Engineer: The target is a Cro/Cl family transcriptional regulator, with this sequence: MRNNLKYYRELRGLTTRELAKRSRVSQAHIVFIEQEKRAPTIPIARRIAKALDCELDEIFPEEYEHLKI

The starting minibinder is: MTIEEALKIIIEIDEKLNEDPKNLSKEDIEIGKKAAEVLRNGKIKEEQRKLVKEALKKMEELYEKLSDSKAYDEALQLLSDFIIAFEELLEQ

Computed backbone of the complex, before any changes:
């Protein structure tokens, strides 16, 4: 699953460990998502988006655009 | 396989990896992956949440400890499957 997680994380100057701390999502999970092996659940995706101060569909444009509410 | 059996299998494998992260048989990998998939399709009871949280913390600590070395790639991959499954259980 393509996503922009690495792009926005690096744009914010965060390591995967720092993003894990901010989002309260495990580092292993963040690494797995960046490897594009599968999409996260909606709750996990929302925590990551909030930690990056990004919209969900900016990070996951193909998976969650319909959930902009 | 039941949710309780899957939790037990994963916790036992994590204990083996804490003792020796190279102590990971092909059978451990196969049954561990199956257990993680069972959990991803299941739910836990409220009384199980504390056990899952405590085990998740231990697995995250082991993952962090091993992540600086490429010698433990198989253990790290399996631990990531466990961690992801446990996190998803707690978000239900």

Analyst: Every structure and binding effect discussed here is a prediction, and none has been measured.

Engineer: The first candidate changes the binder by Ile83Thr and Glu88Asp. Is it predicted to bind worse than the starting design?

Analyst: Yes, worse. In the binder's fourth helix, Ile83 rests against the target's Ala28, and Glu88 against its Thr41. The candidate cannot be placed reliably, so its new contacts are unknown. Threonine is smaller and more polar, and aspartate has less reach; either could loosen the fit. The starting design remains the running best.

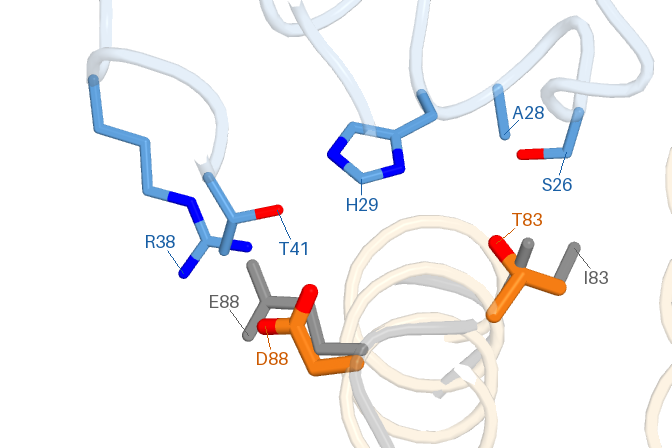
Ile83Thr and Glu88Asp, overlaid on the earlier pose near target Ala28 and Thr41, with old side chains gray, new ones orange and target residues blue. Dashes in these pictures mark polar contacts in a single prediction; the discussion ignores those that don't recur across predictions.

Engineer: Does Glu87Asp hurt predicted binding?

Analyst: Yes, it hurts. Glu87, also in the fourth helix, hydrogen bonds to the backbone and side chain of target Ser26, and to target His29. With aspartate, the binding arrangement becomes uncertain. The charge is unchanged, which suggests that those bonds need glutamate's extra length. Glu87 stays.

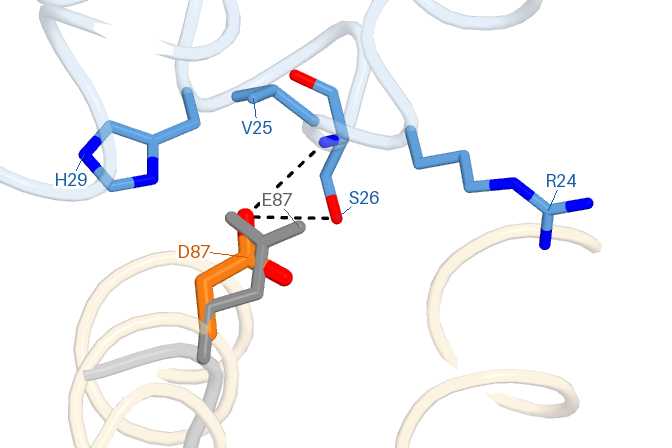
Glu87Asp beside target Val25, Ser26 and His29.

Engineer: Choose one label for Tyr63Phe with Ile83Val: beneficial, detrimental or neutral.

Analyst: Detrimental, by prediction. Binder Tyr63, in the third helix, joins Ile83 in covering target Ala28. One change removes a hydroxyl and the other a carbon, and no dependable complex emerges. A partner as small as alanine may need full-sized neighbors, though either change could be responsible. Neither is kept.

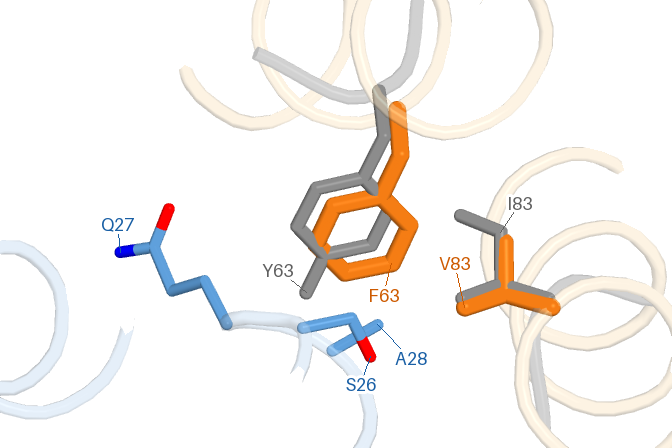
Tyr63Phe and Ile83Val around target Gln27 and Ala28.

Engineer: Is the Tyr63Val variant expected to bind worse than the running best?

Analyst: Yes, it is worse, and its position on the target is unclear. Valine probably cannot span the distance that the tyrosine ring covers to target Ala28. This change comes alone, so it gives direct support for keeping Tyr63.

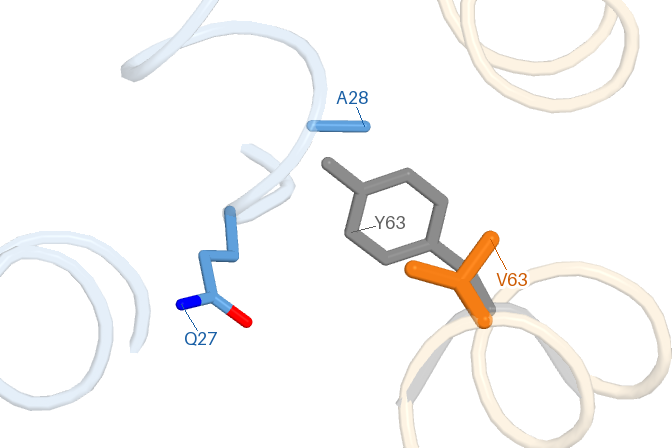
Tyr63Val, superimposed on the earlier pose by target Gln27 and Ala28.

Engineer: Do Arg40Glu and Glu60His together hurt binding?

Analyst: Yes, they are predicted to. Binder Arg40, in the second helix, lies against target Arg38 despite their shared positive charge, and Glu60, in the third, touches target Ser26. Reversing the charge at 40 looks attractive on paper, yet the pair yields no trustworthy arrangement. The contacts don't reveal why, and both changes are dropped.

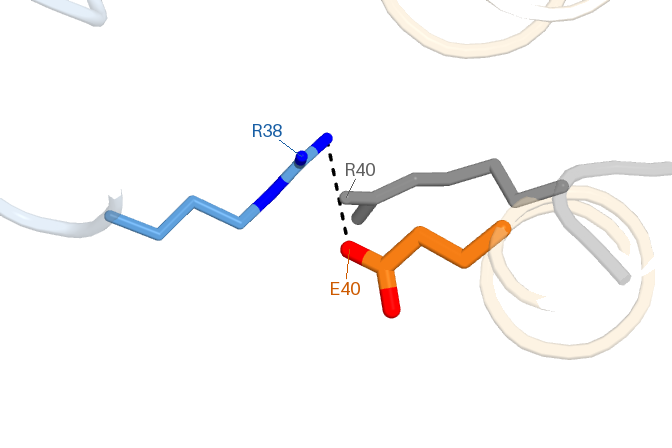
Arg40Glu next to target Arg38.

Engineer: Which label fits Glu60Ser: beneficial, detrimental or neutral?

Analyst: Neutral, as modelled. The shorter serine only grazes target Ser26, while binder Glu64 gains a hydrogen bond involving backbone with target Arg17. Close contact from position 60 seems dispensable, unless that new bond compensates. The running best keeps Glu60.

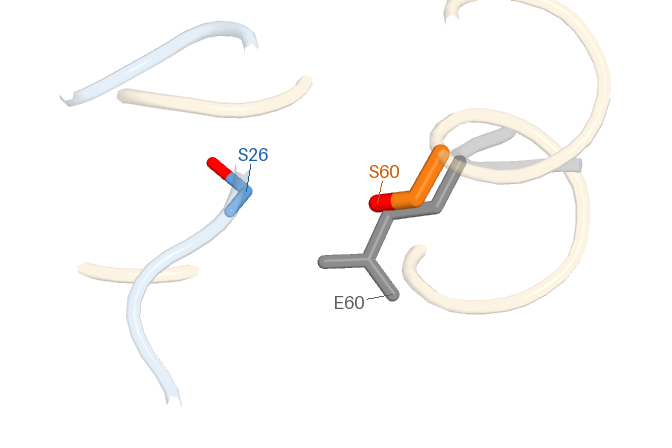
Glu60Ser near target Ser26.

Engineer: Is a candidate with Asp68Ile and Gln77Glu worse than the running best?

Analyst: Yes, its computed binding is worse. Asp68, in a binder loop, forms a salt bridge with target Arg17, while Gln77, in the fourth helix, has no lasting contact. The candidate has no reliable placement. Isoleucine cannot supply that bridge, a plausible cause, but the added charge at 77 may also matter. Both are set aside.

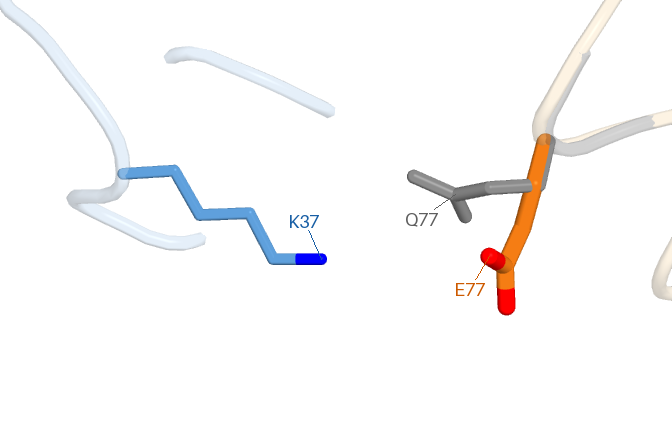
Gln77Glu, overlaid on the earlier pose near target Lys37.

Engineer: Does Glu87Ala hurt the binder?

Analyst: Yes, predicted binding suffers, and the complex is poorly defined. Alanine has no side-chain group to hydrogen bond with target Ser26 or His29. Together with the aspartate result, this suggests that the position needs both a polar tip and the reach to deliver it. Glu87 is retained.

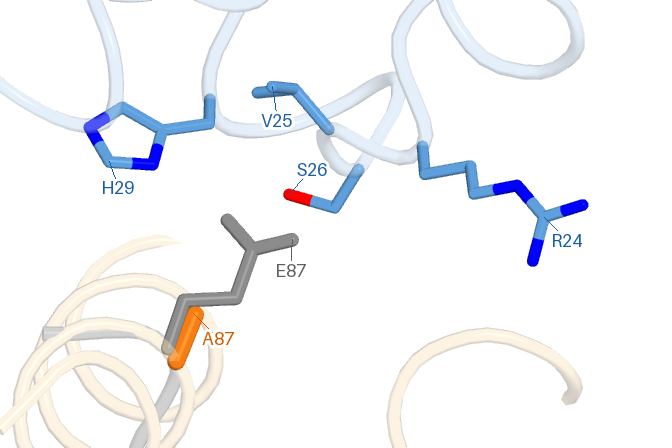
Glu87Ala, superimposed on the earlier pose beside target Ser26 and His29.

Engineer: How would you label Glu91Val: beneficial, detrimental or neutral?

Analyst: Beneficial, with a large predicted gain. Glu91, in the binder's closing loop, leans on target Pro43 and Ile44 and forms a salt bridge with Arg47. Valine gives up the bridge but nestles against all three, and binder Glu87 gains contact with target Val25. Proline, isoleucine and the hydrocarbon stem of arginine make a greasy patch, which apparently suits a compact nonpolar group better than a charge. This becomes the running best.

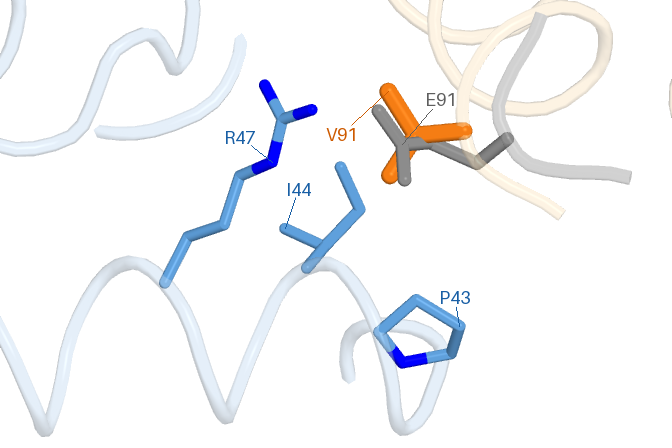
Glu91Val against target Pro43, Ile44 and Arg47.

Engineer: Is the variant with Glu37Asp and Glu87Lys predicted to be worse than that?

Analyst: Yes, far worse. In the running best, Glu37 of the binder's second helix forms a salt bridge with target Arg38, and Glu87 adds contact with target Val25 and Ile44 to its hydrogen bonds. The candidate's binding mode is unresolved. Lysine cannot accept hydrogen bonds as glutamate does, which fits the earlier losses at 87, although shortening residue 37 could contribute. Neither carries forward.

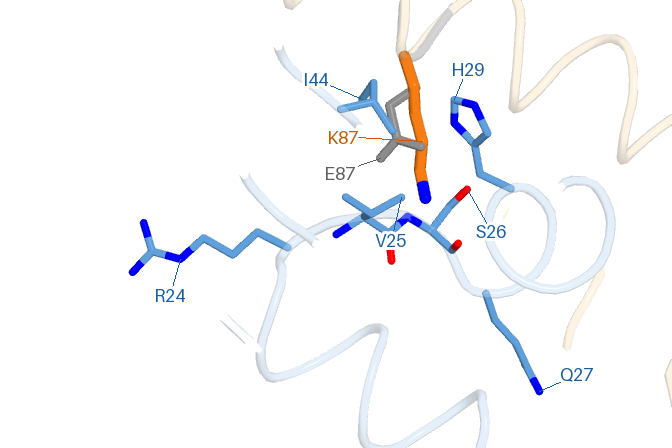
Glu87Lys, overlaid on the earlier pose among target Val25, Ser26, His29 and Ile44.

Engineer: Do Ser80Ala and Ile84Met hurt binding?

Analyst: No, they are predicted to help. Both sit in the binder's fourth helix. Ser80 merely brushes target Ala28 and Phe32, whereas alanine settles against Phe32. Met84 keeps the isoleucine's contacts with target His29 and Phe32. Binder Arg40 also gains a hydrogen bond to the backbone of target Ala39, and binder Asp81 a salt bridge with target Arg38. A nonpolar, helix-favoring alanine and a flexible methionine plausibly suit these rings, but their shares can't be separated. Both join the running best.

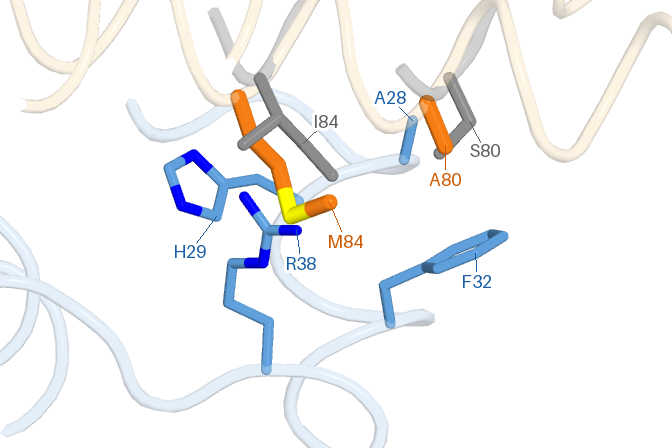
Ser80Ala and Ile84Met facing target His29 and Phe32.

Engineer: Is Glu88Arg beneficial, detrimental or neutral?

Analyst: Strongly detrimental in the prediction. Glu88 lies against target Thr41, and with arginine the binder finds no convincing placement. A bulkier, positive side chain may be unwelcome so near target Arg38. Glu88 stays.

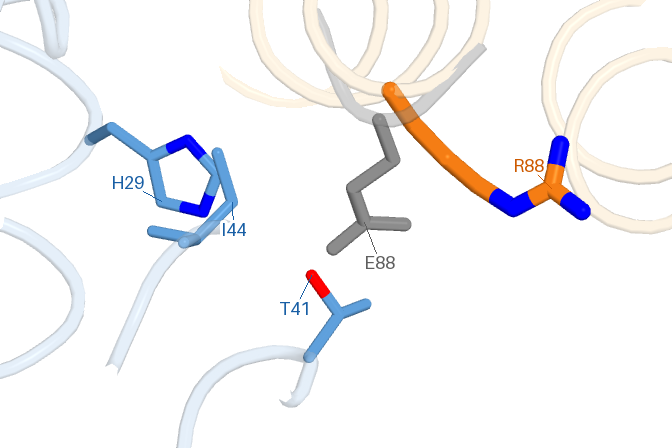
Glu88Arg near target His29, Thr41 and Ile44.

Engineer: Is the candidate with Leu7Ile and Glu60Asp worse than the running best?

Analyst: No, it is expected to bind better. Position 7, in the binder's first helix, has no persistent target contact with either residue, and Asp60 only skims the target Ser26 that glutamate rested against. The contacts don't explain the gain, and neither change can be credited alone. Both enter the running best.

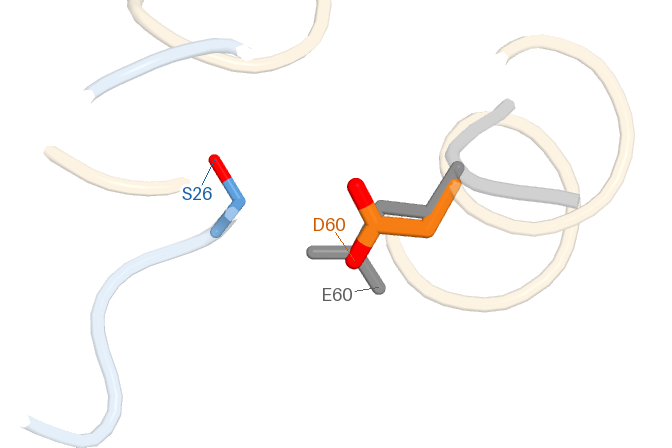
Glu60Asp beside target Ser26.

Engineer: Do Glu87Leu and Glu88Asn hurt predicted binding?

Analyst: Yes, severely, and the complex can no longer be modelled with confidence. In the running best, Glu87 hydrogen bonds to target Ser26 and His29, while Glu88 touches target His29 and Thr41 and forms a salt bridge with Arg38. Leucine cannot make those hydrogen bonds and neutral asparagine cannot make the bridge, so either loss could matter. Both glutamates remain.

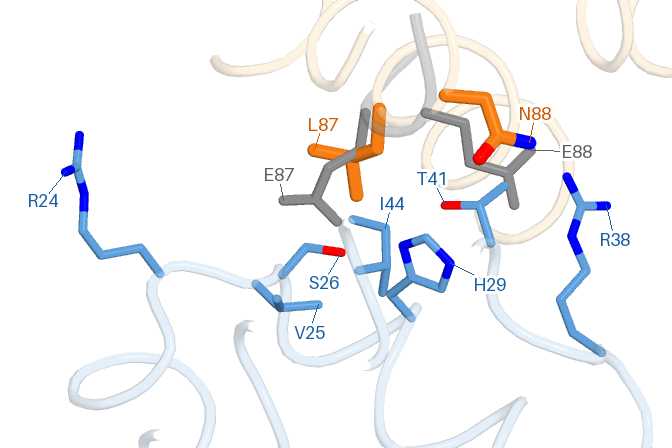
Glu87Leu and Glu88Asn, superimposed on the earlier pose near target Ser26, His29, Arg38 and Thr41.

Engineer: Choose a label for Arg40Tyr with Asp60Ser: beneficial, detrimental or neutral.

Analyst: Detrimental, by a wide computed margin. Tyr40 still lies against target Arg38, without the like-charge pairing, and Ser60 has no regular target contact. Binder Glu37 gains a salt bridge with target Arg38, Gln77 a hydrogen bond to target Gln35, and Ala80 a contact with target Ala28. However, Val91 loses touch with target Arg47. Serine at 60 was harmless in an earlier background, which casts suspicion on the tyrosine without proving it responsible. The pair is dropped.

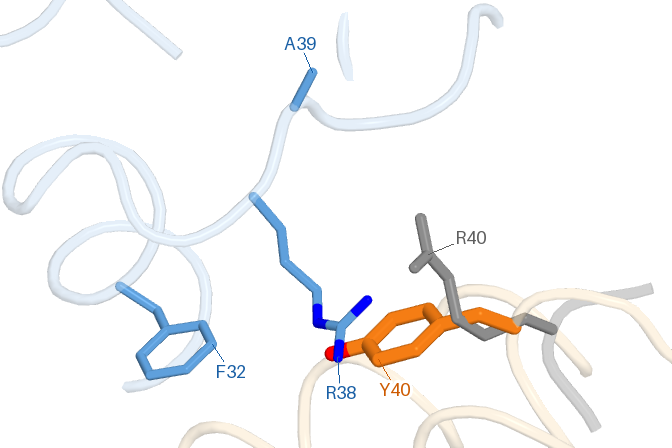
Arg40Tyr by target Phe32, Arg38 and Ala39.

Engineer: Is Arg40Tyr combined with Met84Trp worse than the running best?

Analyst: Yes, it is predicted to be much worse. Tyr40 touches and hydrogen bonds to target Arg38. Trp84 keeps methionine's contacts with target His29, Phe32 and Arg38, and spreads to Ile33, Ala39 and Pro40. Binder Glu87 presses closer to target His29, and Glu88 gains hydrogen bonds to His29 and Thr41. Yet Val91 again parts from target Arg47. The bulky rings may shift the binder's seating, so a broader footprint need not mean a better fit. Neither change is adopted.

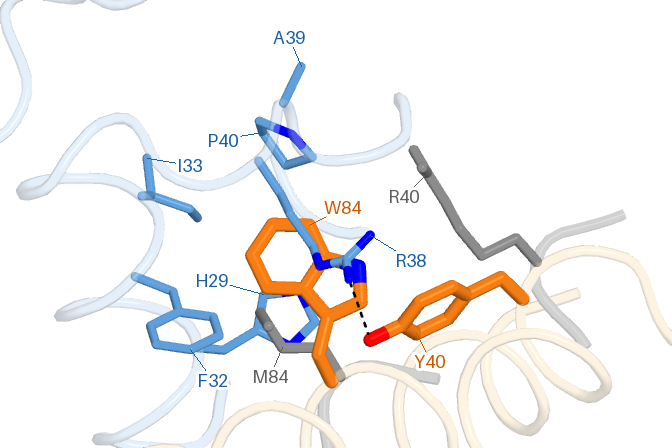
Arg40Tyr and Met84Trp among target His29, Phe32, Ile33, Arg38, Ala39 and Pro40.

Engineer: Does Glu88Tyr hurt binding?

Analyst: Yes, the predicted loss is large. Tyrosine preserves the contacts with target His29 and Thr41 but loses the salt bridge to Arg38. That points to a need for negative charge, in line with the arginine and asparagine candidates. The early aspartate candidate hints that length matters too, though it carried another change. Glu88 is kept.

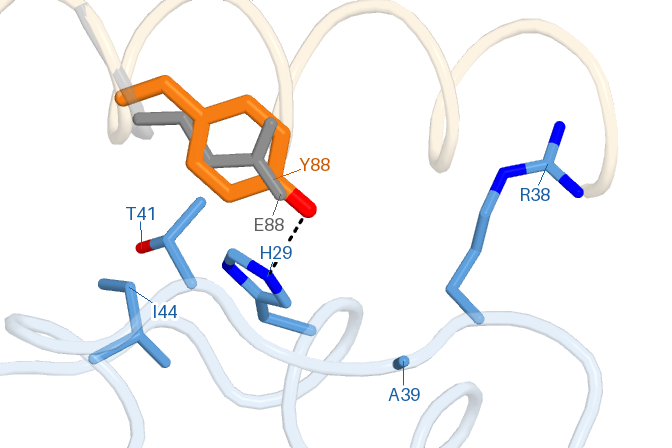
Glu88Tyr beside target His29, Arg38 and Thr41.

Engineer: What about Arg40Tyr with Asp60Thr: beneficial, detrimental or neutral?

Analyst: Heavily detrimental, as modelled. Tyr40 lies against target Arg38 and hydrogen bonds to it, while Thr60 gives up aspartate's faint contact with target Ser26. Binder Glu37, Gln77 and Asp81 gain interactions with target Arg38, Gln35 and Phe32, respectively. But Glu64 loses its salt bridge to target Arg17, Glu87 its contact with target Val25, and Val91 its contact with target Arg47. That last loss accompanies every Tyr40 candidate, suggesting that tyrosine pulls the interface out of position, though it never appears alone. The running best stands.

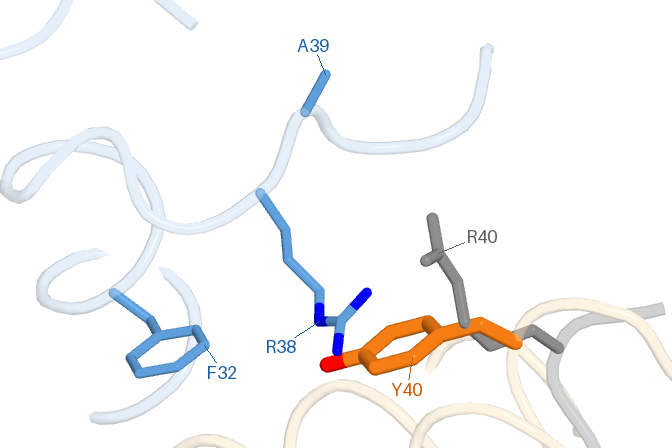
Arg40Tyr near target Phe32, Arg38 and Ala39.

Engineer: Which design is best overall?

Analyst: The one carrying Leu7Ile, Glu60Asp, Ser80Ala, Ile84Met and Glu91Val. Its modelled interface is confident, and it is predicted to bind far better than the start. Its sequence is: MTIEEAIKIIIEIDEKLNEDPKNLSKEDIEIGKKAAEVLRNGKIKEEQRKLVKEALKKMDELYEKLSDSKAYDEALQLLADFIMAFEELLVQ

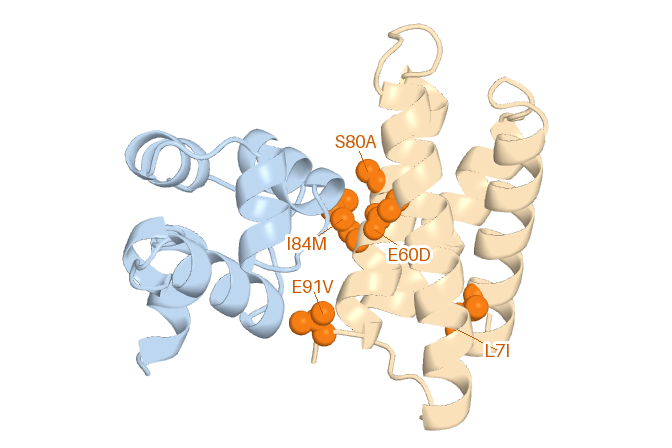
The whole final complex, with the target pale blue, the binder pale orange and side chains that differ from the start as orange spheres.

Engineer: What does this target want from a binder?

Analyst: The predictions favor an interface carried mainly by the binder's fourth helix and the loop after it. They favor glutamate at 87, hydrogen bonding to target Ser26 and His29, and glutamate at 88, pairing with target Arg38. The clearest gain from a single change comes from a compact nonpolar valine at 91, against target Pro43, Ile44 and Arg47.

Alongside these, Tyr63 and Ile83 cover target Ala28, and Ala80 and Met84, favored as a pair, meet target Phe32. Binder Glu64 supplies a negative partner for target Arg17. Position 60 seems to need little direct contact.

The predictions argue against shortening, neutralizing or reversing the glutamates at 87 and 88, and against trimming the side chains over target Ala28. They also disfavor the combinations that put tryptophan at 84 or replace binder Arg40, even though that arginine sits beside a like charge.